An arginine on a loop is the most distinctive residue of this site, a long, charged side chain beside a stretch of aromatic and aliphatic surface. The target is a predicted phosphoribosyltransferase from Prochlorococcus, and the design facing it is a 64-residue minibinder.

Target: MRLLSWEEFNSCVQKIAYLCRDKDFSGVYGVPRGGLCLAVSISHILRIPFLQDPAPNSLVVDDVYETGLTLDTFREIPDVTAFVWLSKVECGWWNAIEVCAPEEWIVFPWEEPLFAKEEEEFYRLNRN

Starting binder: SFYNELLVFMRFAFGRDMKEDVDTLKEVFRKEYEKALKKGEISEEEFEDLMKELEKFAKERLSQ

The two are predicted to dock like this:
């Protein structure tokens, strides 16, 4: 189990913004729900609009790529660029800050209350 | 719970956005709360509370 901190989140945001700094994007769209914090932060840093829907020449962001069920639906948008924090598979048409093992259990910073609750239940069941 | 996760997303987003994005953020969060209610992830009371908090955060952001 890997707990991602808000500090690591900020580092991720800074890296995406840096790598994307030279393209004049129409805006940034975050795949709900996991991509929303990334999108807001990148919109602020790059000073590009926060988009309600992906658009031509937009940056699309998400927390994790695993199956591509949602993200891949945006592939045909003209000049779209996709970035995720973590990819559980080798990158294809999208970009990732980190590629991780498919079996790795990732807990994002906004999930910590849910994780703490589940971890407490696990320990309680397995102690006795 | 899903209520706390949704609240964390909202609290994080407002204050880090550009002011011109506030109306877009409100619409995005409204849609996500409606989806969560429909899926049974939150109760009607939790939904109403999240909607009240959404209006509060948006209003506060615009007043800065």
């Amino acid at each position: 189990m890997r707990l991602l901190s808000w500090e690591e989140f900020n580092s991720c945001v800074q890296k995406i913004a840096y790598l994307c700094r030279d393209k004049d994007f129409s805006g940034v769209y975050g795949v709900p729900r996991g991509g929303l914090c990334l999108a807001v932060s990148i919109s602020h840093i790059l000073r590009i609009p926060f988009l309600q829907d992906p658009a031509p020449n937009s940056l699309v962001v998400d927390d994790v790529y695993e199956t591509g069920l949602t993200l891949d639906t945006f592939r045909e948008i003209p000049d779209v660029t996709a970035f995720v924090w973590l990819s559980k598979v080798e990158c294809g048409w999208w970009n990732a800050i980190e590629v991780c093992a498919p079996e790795e259990w990732i807990v994002f910073p906004w999930e910590e209350p849910l994780f703490a609750k589940e971890e407490e239940e696990f320990y309680r069941l397995n102690r006795n | 719970s899903f209520y706390n996760e949704l609240l964390v997303f909202m609290r994080f987003a407002f204050g880090r956005d550009m002011k011109e994005d506030v109306d877009t953020l409100k619409e995005v969060f409204r849609k996500e709360y409606e989806k969560a209610l429909k899926k049974g992830e939150i109760s009607e009371e939790e939904f109403e509370d999240l909607m009240k908090e959404l209006e509060k955060f948006a209003k506060e952001r615009l007043s800065q």

All structures and binding effects here come from a model, and experiments could tell a different story.

The arginine is target R33, met by binder L6, F9, E32 and E41. The binder's first helix also lies against target W6, C37, V40 and W110, and its second against L36, F50 and Q52. Each mutant makes one swap in the template, meaning the best design so far.

## Mutant 1: E32→F

E32→F is predicted to weaken binding sharply. The glutamate, on the second helix, rests against target P32 and R33; with phenylalanine, the model cannot place the binder reliably. A bulky ring may fit poorly where an acid complements the arginine.

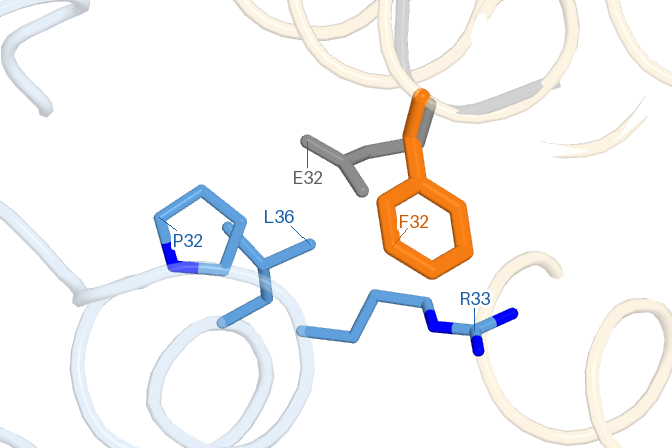
E32→F laid onto the template's pose, with the old side chain gray, the new one orange, and target P32, R33 and L36 blue. In every panel, a dashed line is a polar contact in that particular model; the text goes by what most predictions agree on, which may be fewer bonds.

## Mutant 2: E41→W

With E41→W, the design scores far below the template. This loop glutamate forms a salt bridge with target R33, whereas tryptophan only grazes it, and binder L6 loses its hold on R33 too. The indole apparently offers nothing to replace the charge pairing.

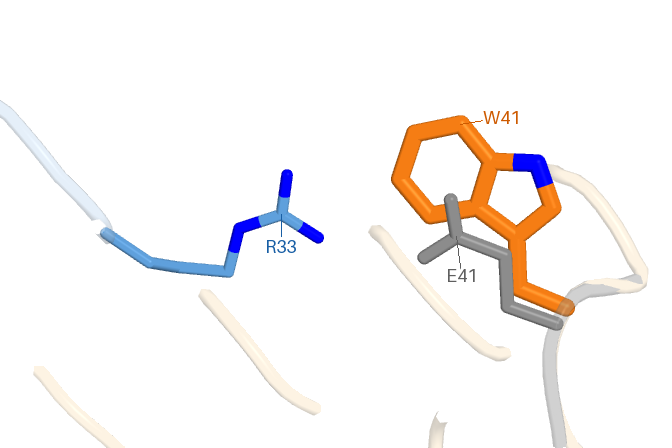
E41→W beside target R33.

## Mutant 3: D17→W

D17→W makes the design much less likely to bind, by the model. The aspartate, in the loop between the helices, just brushes target V40 and H44. Tryptophan reaches target F50, but binder D21 loses both F50 and its hydrogen bond to target S43, while binder M18 leaves target R47. The large ring seems to displace its neighbours.

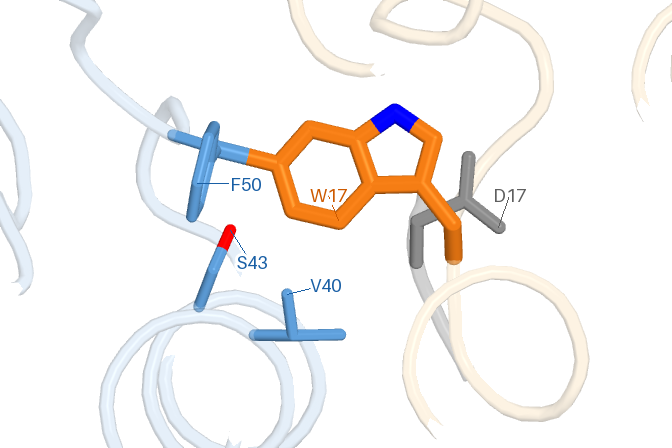
D17→W with target V40, S43 and F50.

## Mutant 4: F29→E

A large loss of binding is predicted for F29→E. The phenylalanine sits against target L36, and the mutant has no dependable bound structure. Putting a charge against a leucine probably costs hydration without supplying a polar partner.

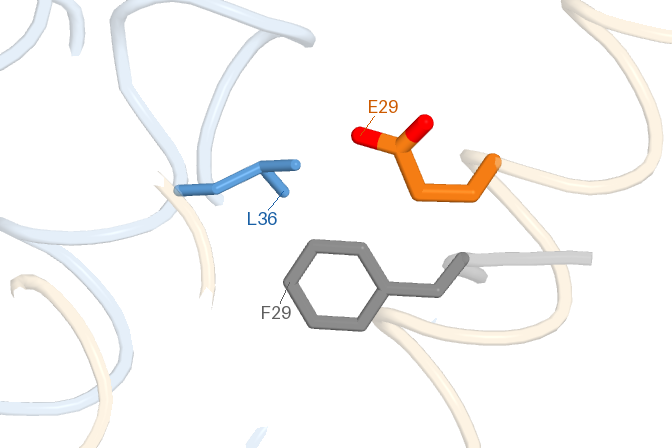
F29→E laid onto the template's pose, near target L36.

## Mutant 5: D17→F

D17→F scores below the template, though less severely than tryptophan. Where aspartate skims target V40 and H44, phenylalanine skims only V40. The ring thus adds bulk without real packing, which may be awkward for this loop.

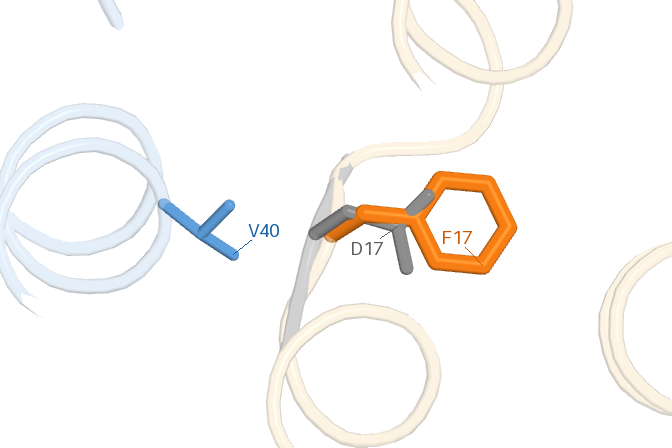
D17→F next to target V40.

## Mutant 6: D21→I

The swap D21→I is predicted to weaken binding greatly. Aspartate hydrogen-bonds to target S43 and lies against F50; with isoleucine, the binder's placement becomes uncertain. Either the missing polar group or the branched shape could be responsible.

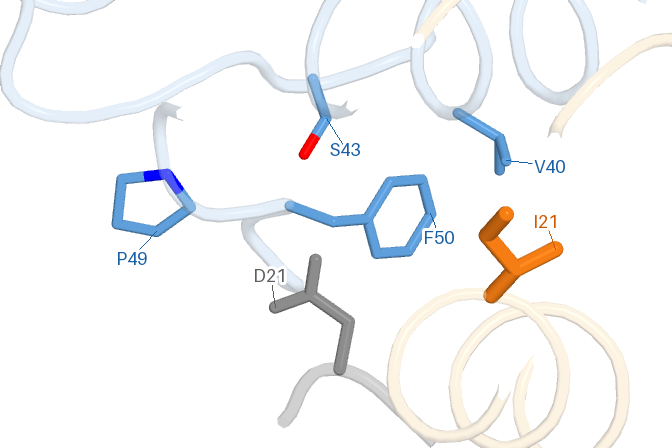
D21→I laid onto the template's pose, among target V40, S43, P49 and F50.

## Mutant 7: D17→V

D17→V is predicted to strengthen binding, and this mutant becomes the template. Valine, like aspartate, hardly reaches target V40, so the differences lie mostly elsewhere. Binder F2 replaces L6 against target R33, binder D21 gains target P49 but loses its S43 hydrogen bond, and binder E5 moves clear of the like-charged target E111. Perhaps a compact, uncharged residue settles the loop in a way that large rings cannot.

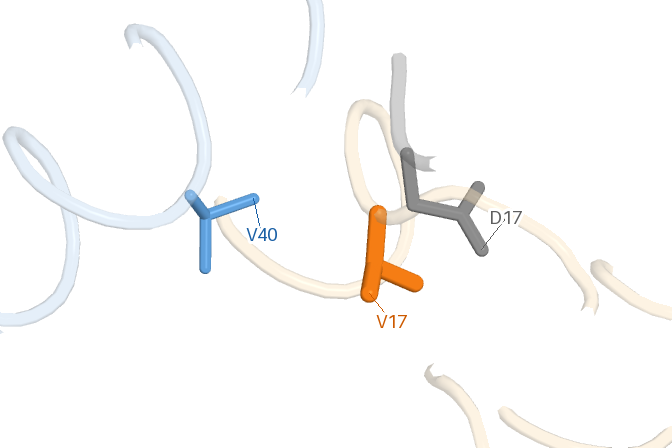
D17→V next to target V40.

## Mutant 8: D21→E

D21→E leaves the design far less likely to bind, by the model. Glutamate keeps the aspartate's contacts with target P49 and F50, including a hydrogen bond to the F50 backbone, and adds one to S43. However, binder M18 loses target R47, and binder E5 again approaches target E111. The extra length may shift the binder, though the contacts hardly explain so large a drop.

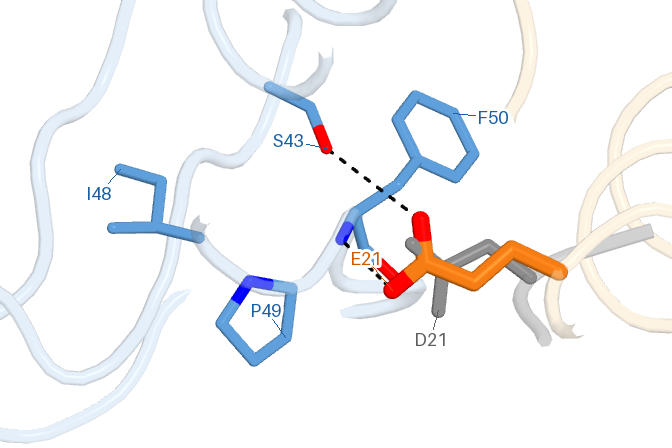
D21→E with target S43, I48, P49 and F50.

## Mutant 9: R16→E

R16→E scores about level with the template and is not kept. Arginine leans on target S41; glutamate hydrogen-bonds to it and touches V40. The backbone hydrogen bond to target H44 survives, and side-chain charge appears to matter little here.

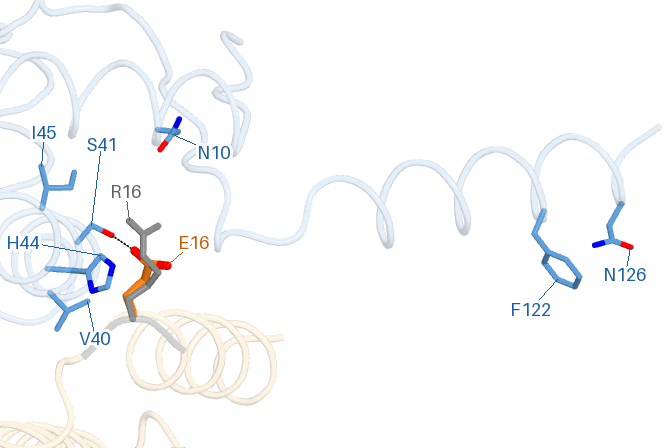
R16→E among target residues including V40, S41 and H44.

## Mutant 10: M18→H

Binding is predicted to weaken with M18→H. The loop methionine lies along target R47 and I48, which histidine only brushes. Binder E32 and E41 gain salt bridges to target R33, but these apparently do not compensate. A short, rigid ring may lack the reach this position needs.

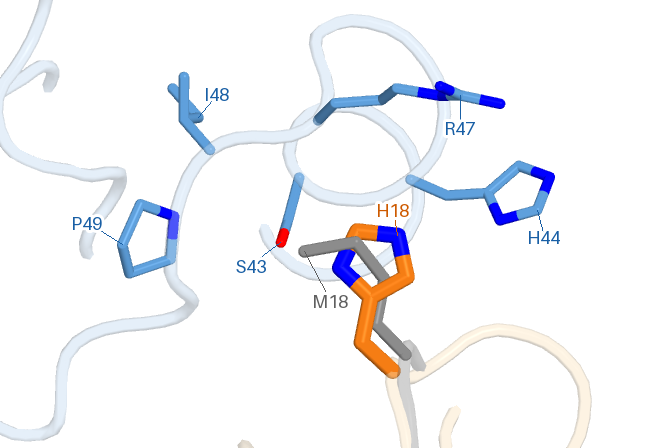
M18→H facing target S43, H44, R47, I48 and P49.

## Mutant 11: E32→D

E32→D leaves predicted binding essentially unchanged, so the template stands. The shorter acid gives up target P32 but stays against R33 and forms a salt bridge with it. Set beside the phenylalanine result, this suggests that either acid suits the spot.

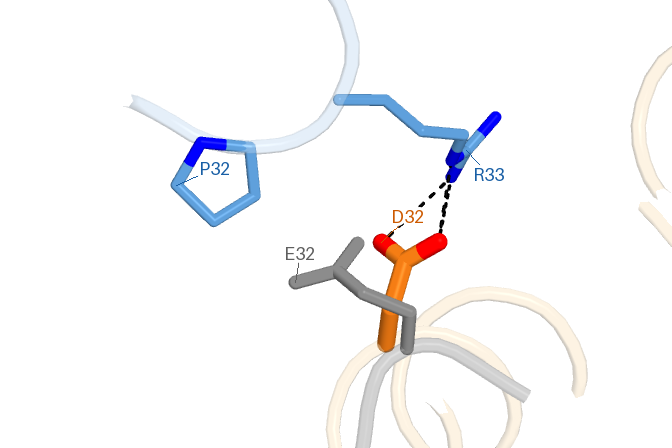
E32→D beside target P32 and R33.

## Mutant 12: F2→A

F2→A scores above the template and is carried forward. Phenylalanine rests on target R33, which alanine scarcely reaches. Binder L6 now returns to that arginine and binder E41 pairs with it, although binder E5 sits near target E111 again. Removing the ring plausibly gives these other partners better access to R33.

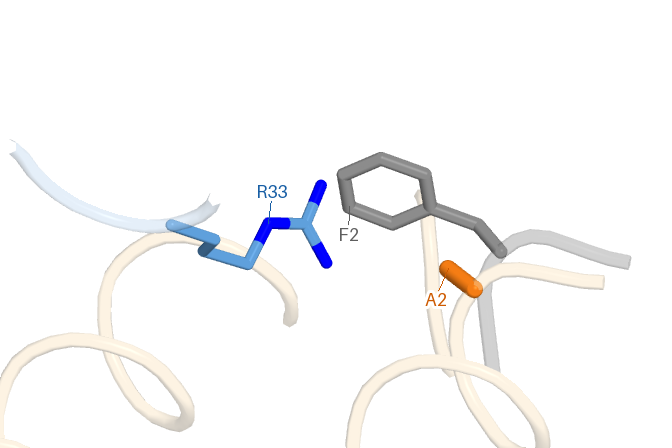
F2→A beside target R33.

## Mutant 13: L25→I

With L25→I, the design is about as likely to bind as before, by the model. Isoleucine keeps leucine's contact with target F50 and adds V40. The extra contact brings no evident benefit, and leucine stays.

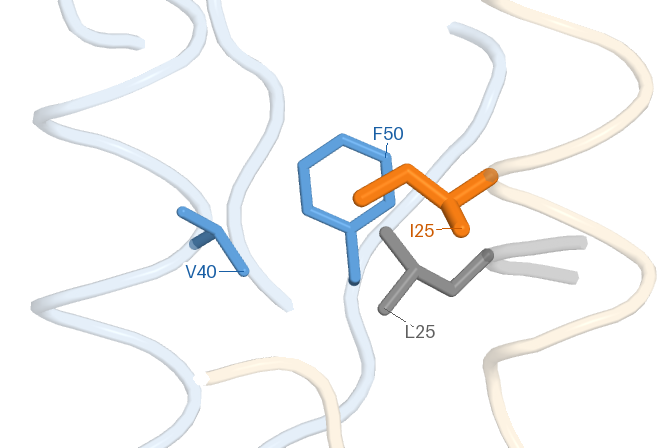
L25→I with target V40 and F50.

## Mutant 14: F9→M

The binder swap F9→M is predicted to strengthen binding, giving a new template. Methionine retains the ring's contacts with target R33, C37 and W110, but not G34. Binder E5 gains a salt bridge to target R33 and binder A13 meets target V40, while binder E27 and E32 let go of target Q52 and R33, respectively. A flexible hydrophobic chain may let the first helix seat more comfortably.

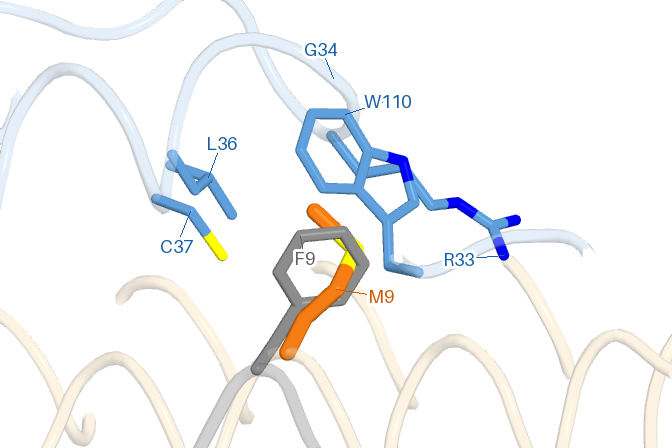
Binder F9→M among target R33, G34, L36, C37 and W110.

## Mutant 15: F12→R

F12→R makes little difference to predicted binding and is not adopted. Phenylalanine contacts target W6, F9 and C37; arginine holds on to W6 and C37. Its long aliphatic stem probably stands in for part of the ring.

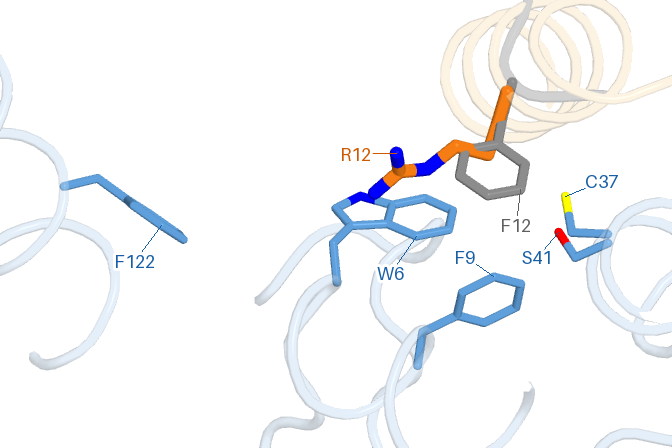
F12→R with target residues including W6, F9 and C37.

## Mutant 16: T24→V

T24→V scores on a par with the template, which keeps its threonine. These similarly shaped side chains both sit against target F50 and Q52, so the hydroxyl seems dispensable.

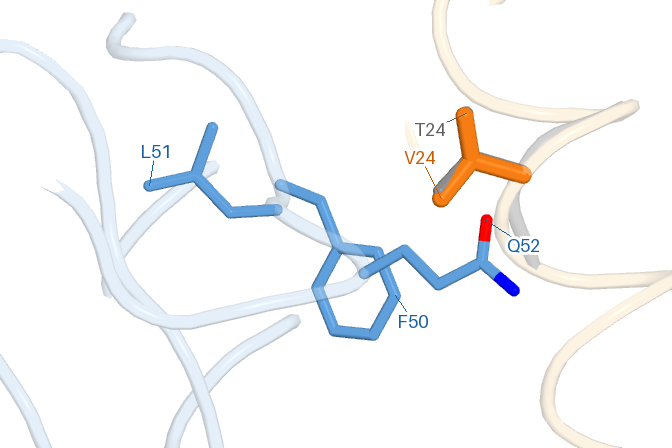
T24→V near target F50, L51 and Q52.

## Mutant 17: M18→K

Predicted binding holds steady with M18→K, and methionine stays. Lysine exchanges the packing against target R47 for hydrogen bonds to target S43 and the I48 backbone. Unlike histidine, it is long and flexible, which may be what lets it find useful partners.

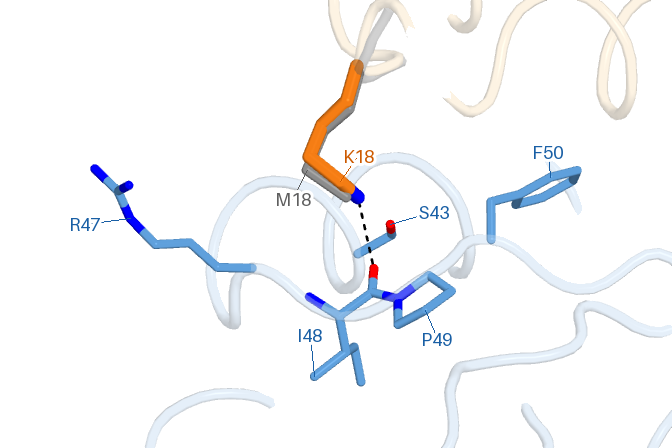
M18→K facing target S43, R47, I48, P49 and F50.

## Mutant 18: R16→S

R16→S is neither more nor less likely to bind, by the model, and is left aside. Serine loses arginine's packing against target V40 and the backbone hydrogen bond to H44. Binder V17 and L25 close onto target V40, perhaps making up the difference.

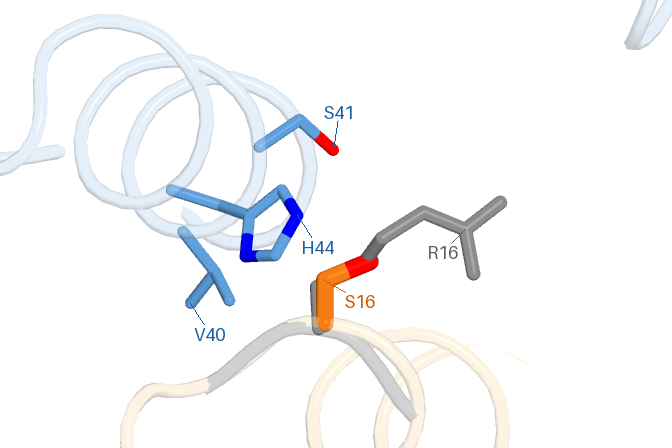
R16→S near target V40, S41 and H44.

## Mutant 19: E5→Q

E5→Q scores much like the template, which is retained. Glutamine still lies against target W110 and removes the like-charge encounter with E111, but the salt bridge to target R33 becomes a hydrogen bond. The two effects may cancel.

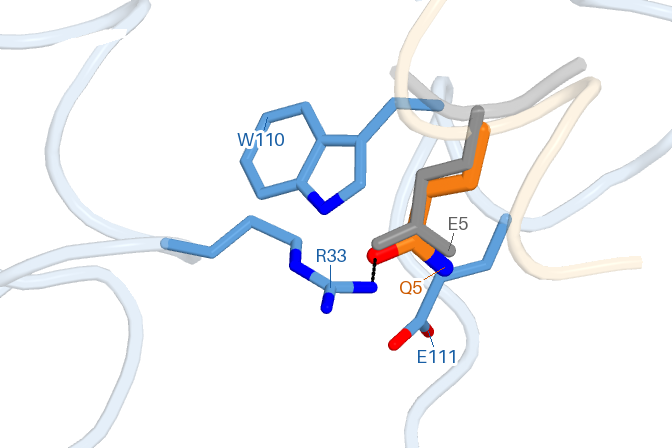
E5→Q with target R33, W110 and E111.

## What the target wants

The best design overall is mutant 14, which carries D17→V, F2→A and F9→M. It scores far above the start, and its interface is predicted with confidence.

Final binder: SAYNELLVMMRFAFGRVMKEDVDTLKEVFRKEYEKALKKGEISEEEFEDLMKELEKFAKERLSQ

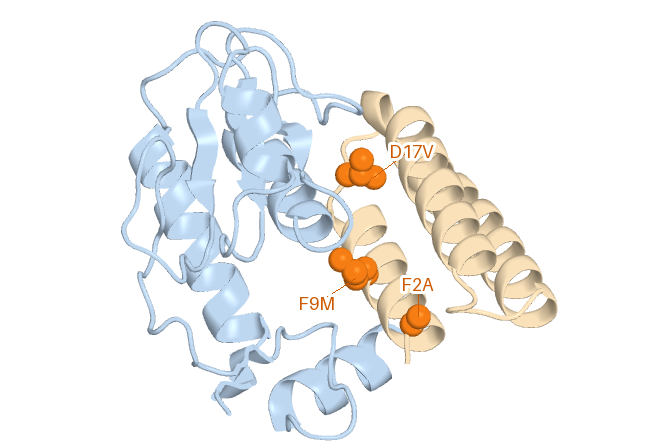
The final complex, with the target pale blue, the binder pale orange and the side chains changed from the start as orange spheres.

The predictions favor acids around target R33. Binder E41 and E5 form salt bridges to it, though glutamine serves at 5, and nearby position 32 accepts glutamate or aspartate. Aromatic rings are best avoided in this region: at binder positions 2, 9, 32 and 41, a non-aromatic residue scores higher.

Hydrophobic contacts carry much of the remaining modelled interface, with binder M9 on target C37 and W110, binder F29 on target L36, and leucine or isoleucine at binder 25 on target F50. An acid at 29 is strongly disfavored.

Near target F50, the model prefers aspartate at binder 21, where even glutamate fares badly. In the adjoining binder loop it favors compact valine over large rings at 17, and a long, flexible methionine or lysine over histidine at 18. Binder positions 12, 16 and 24 tolerate the swaps tried, making them reasonable places to vary the design.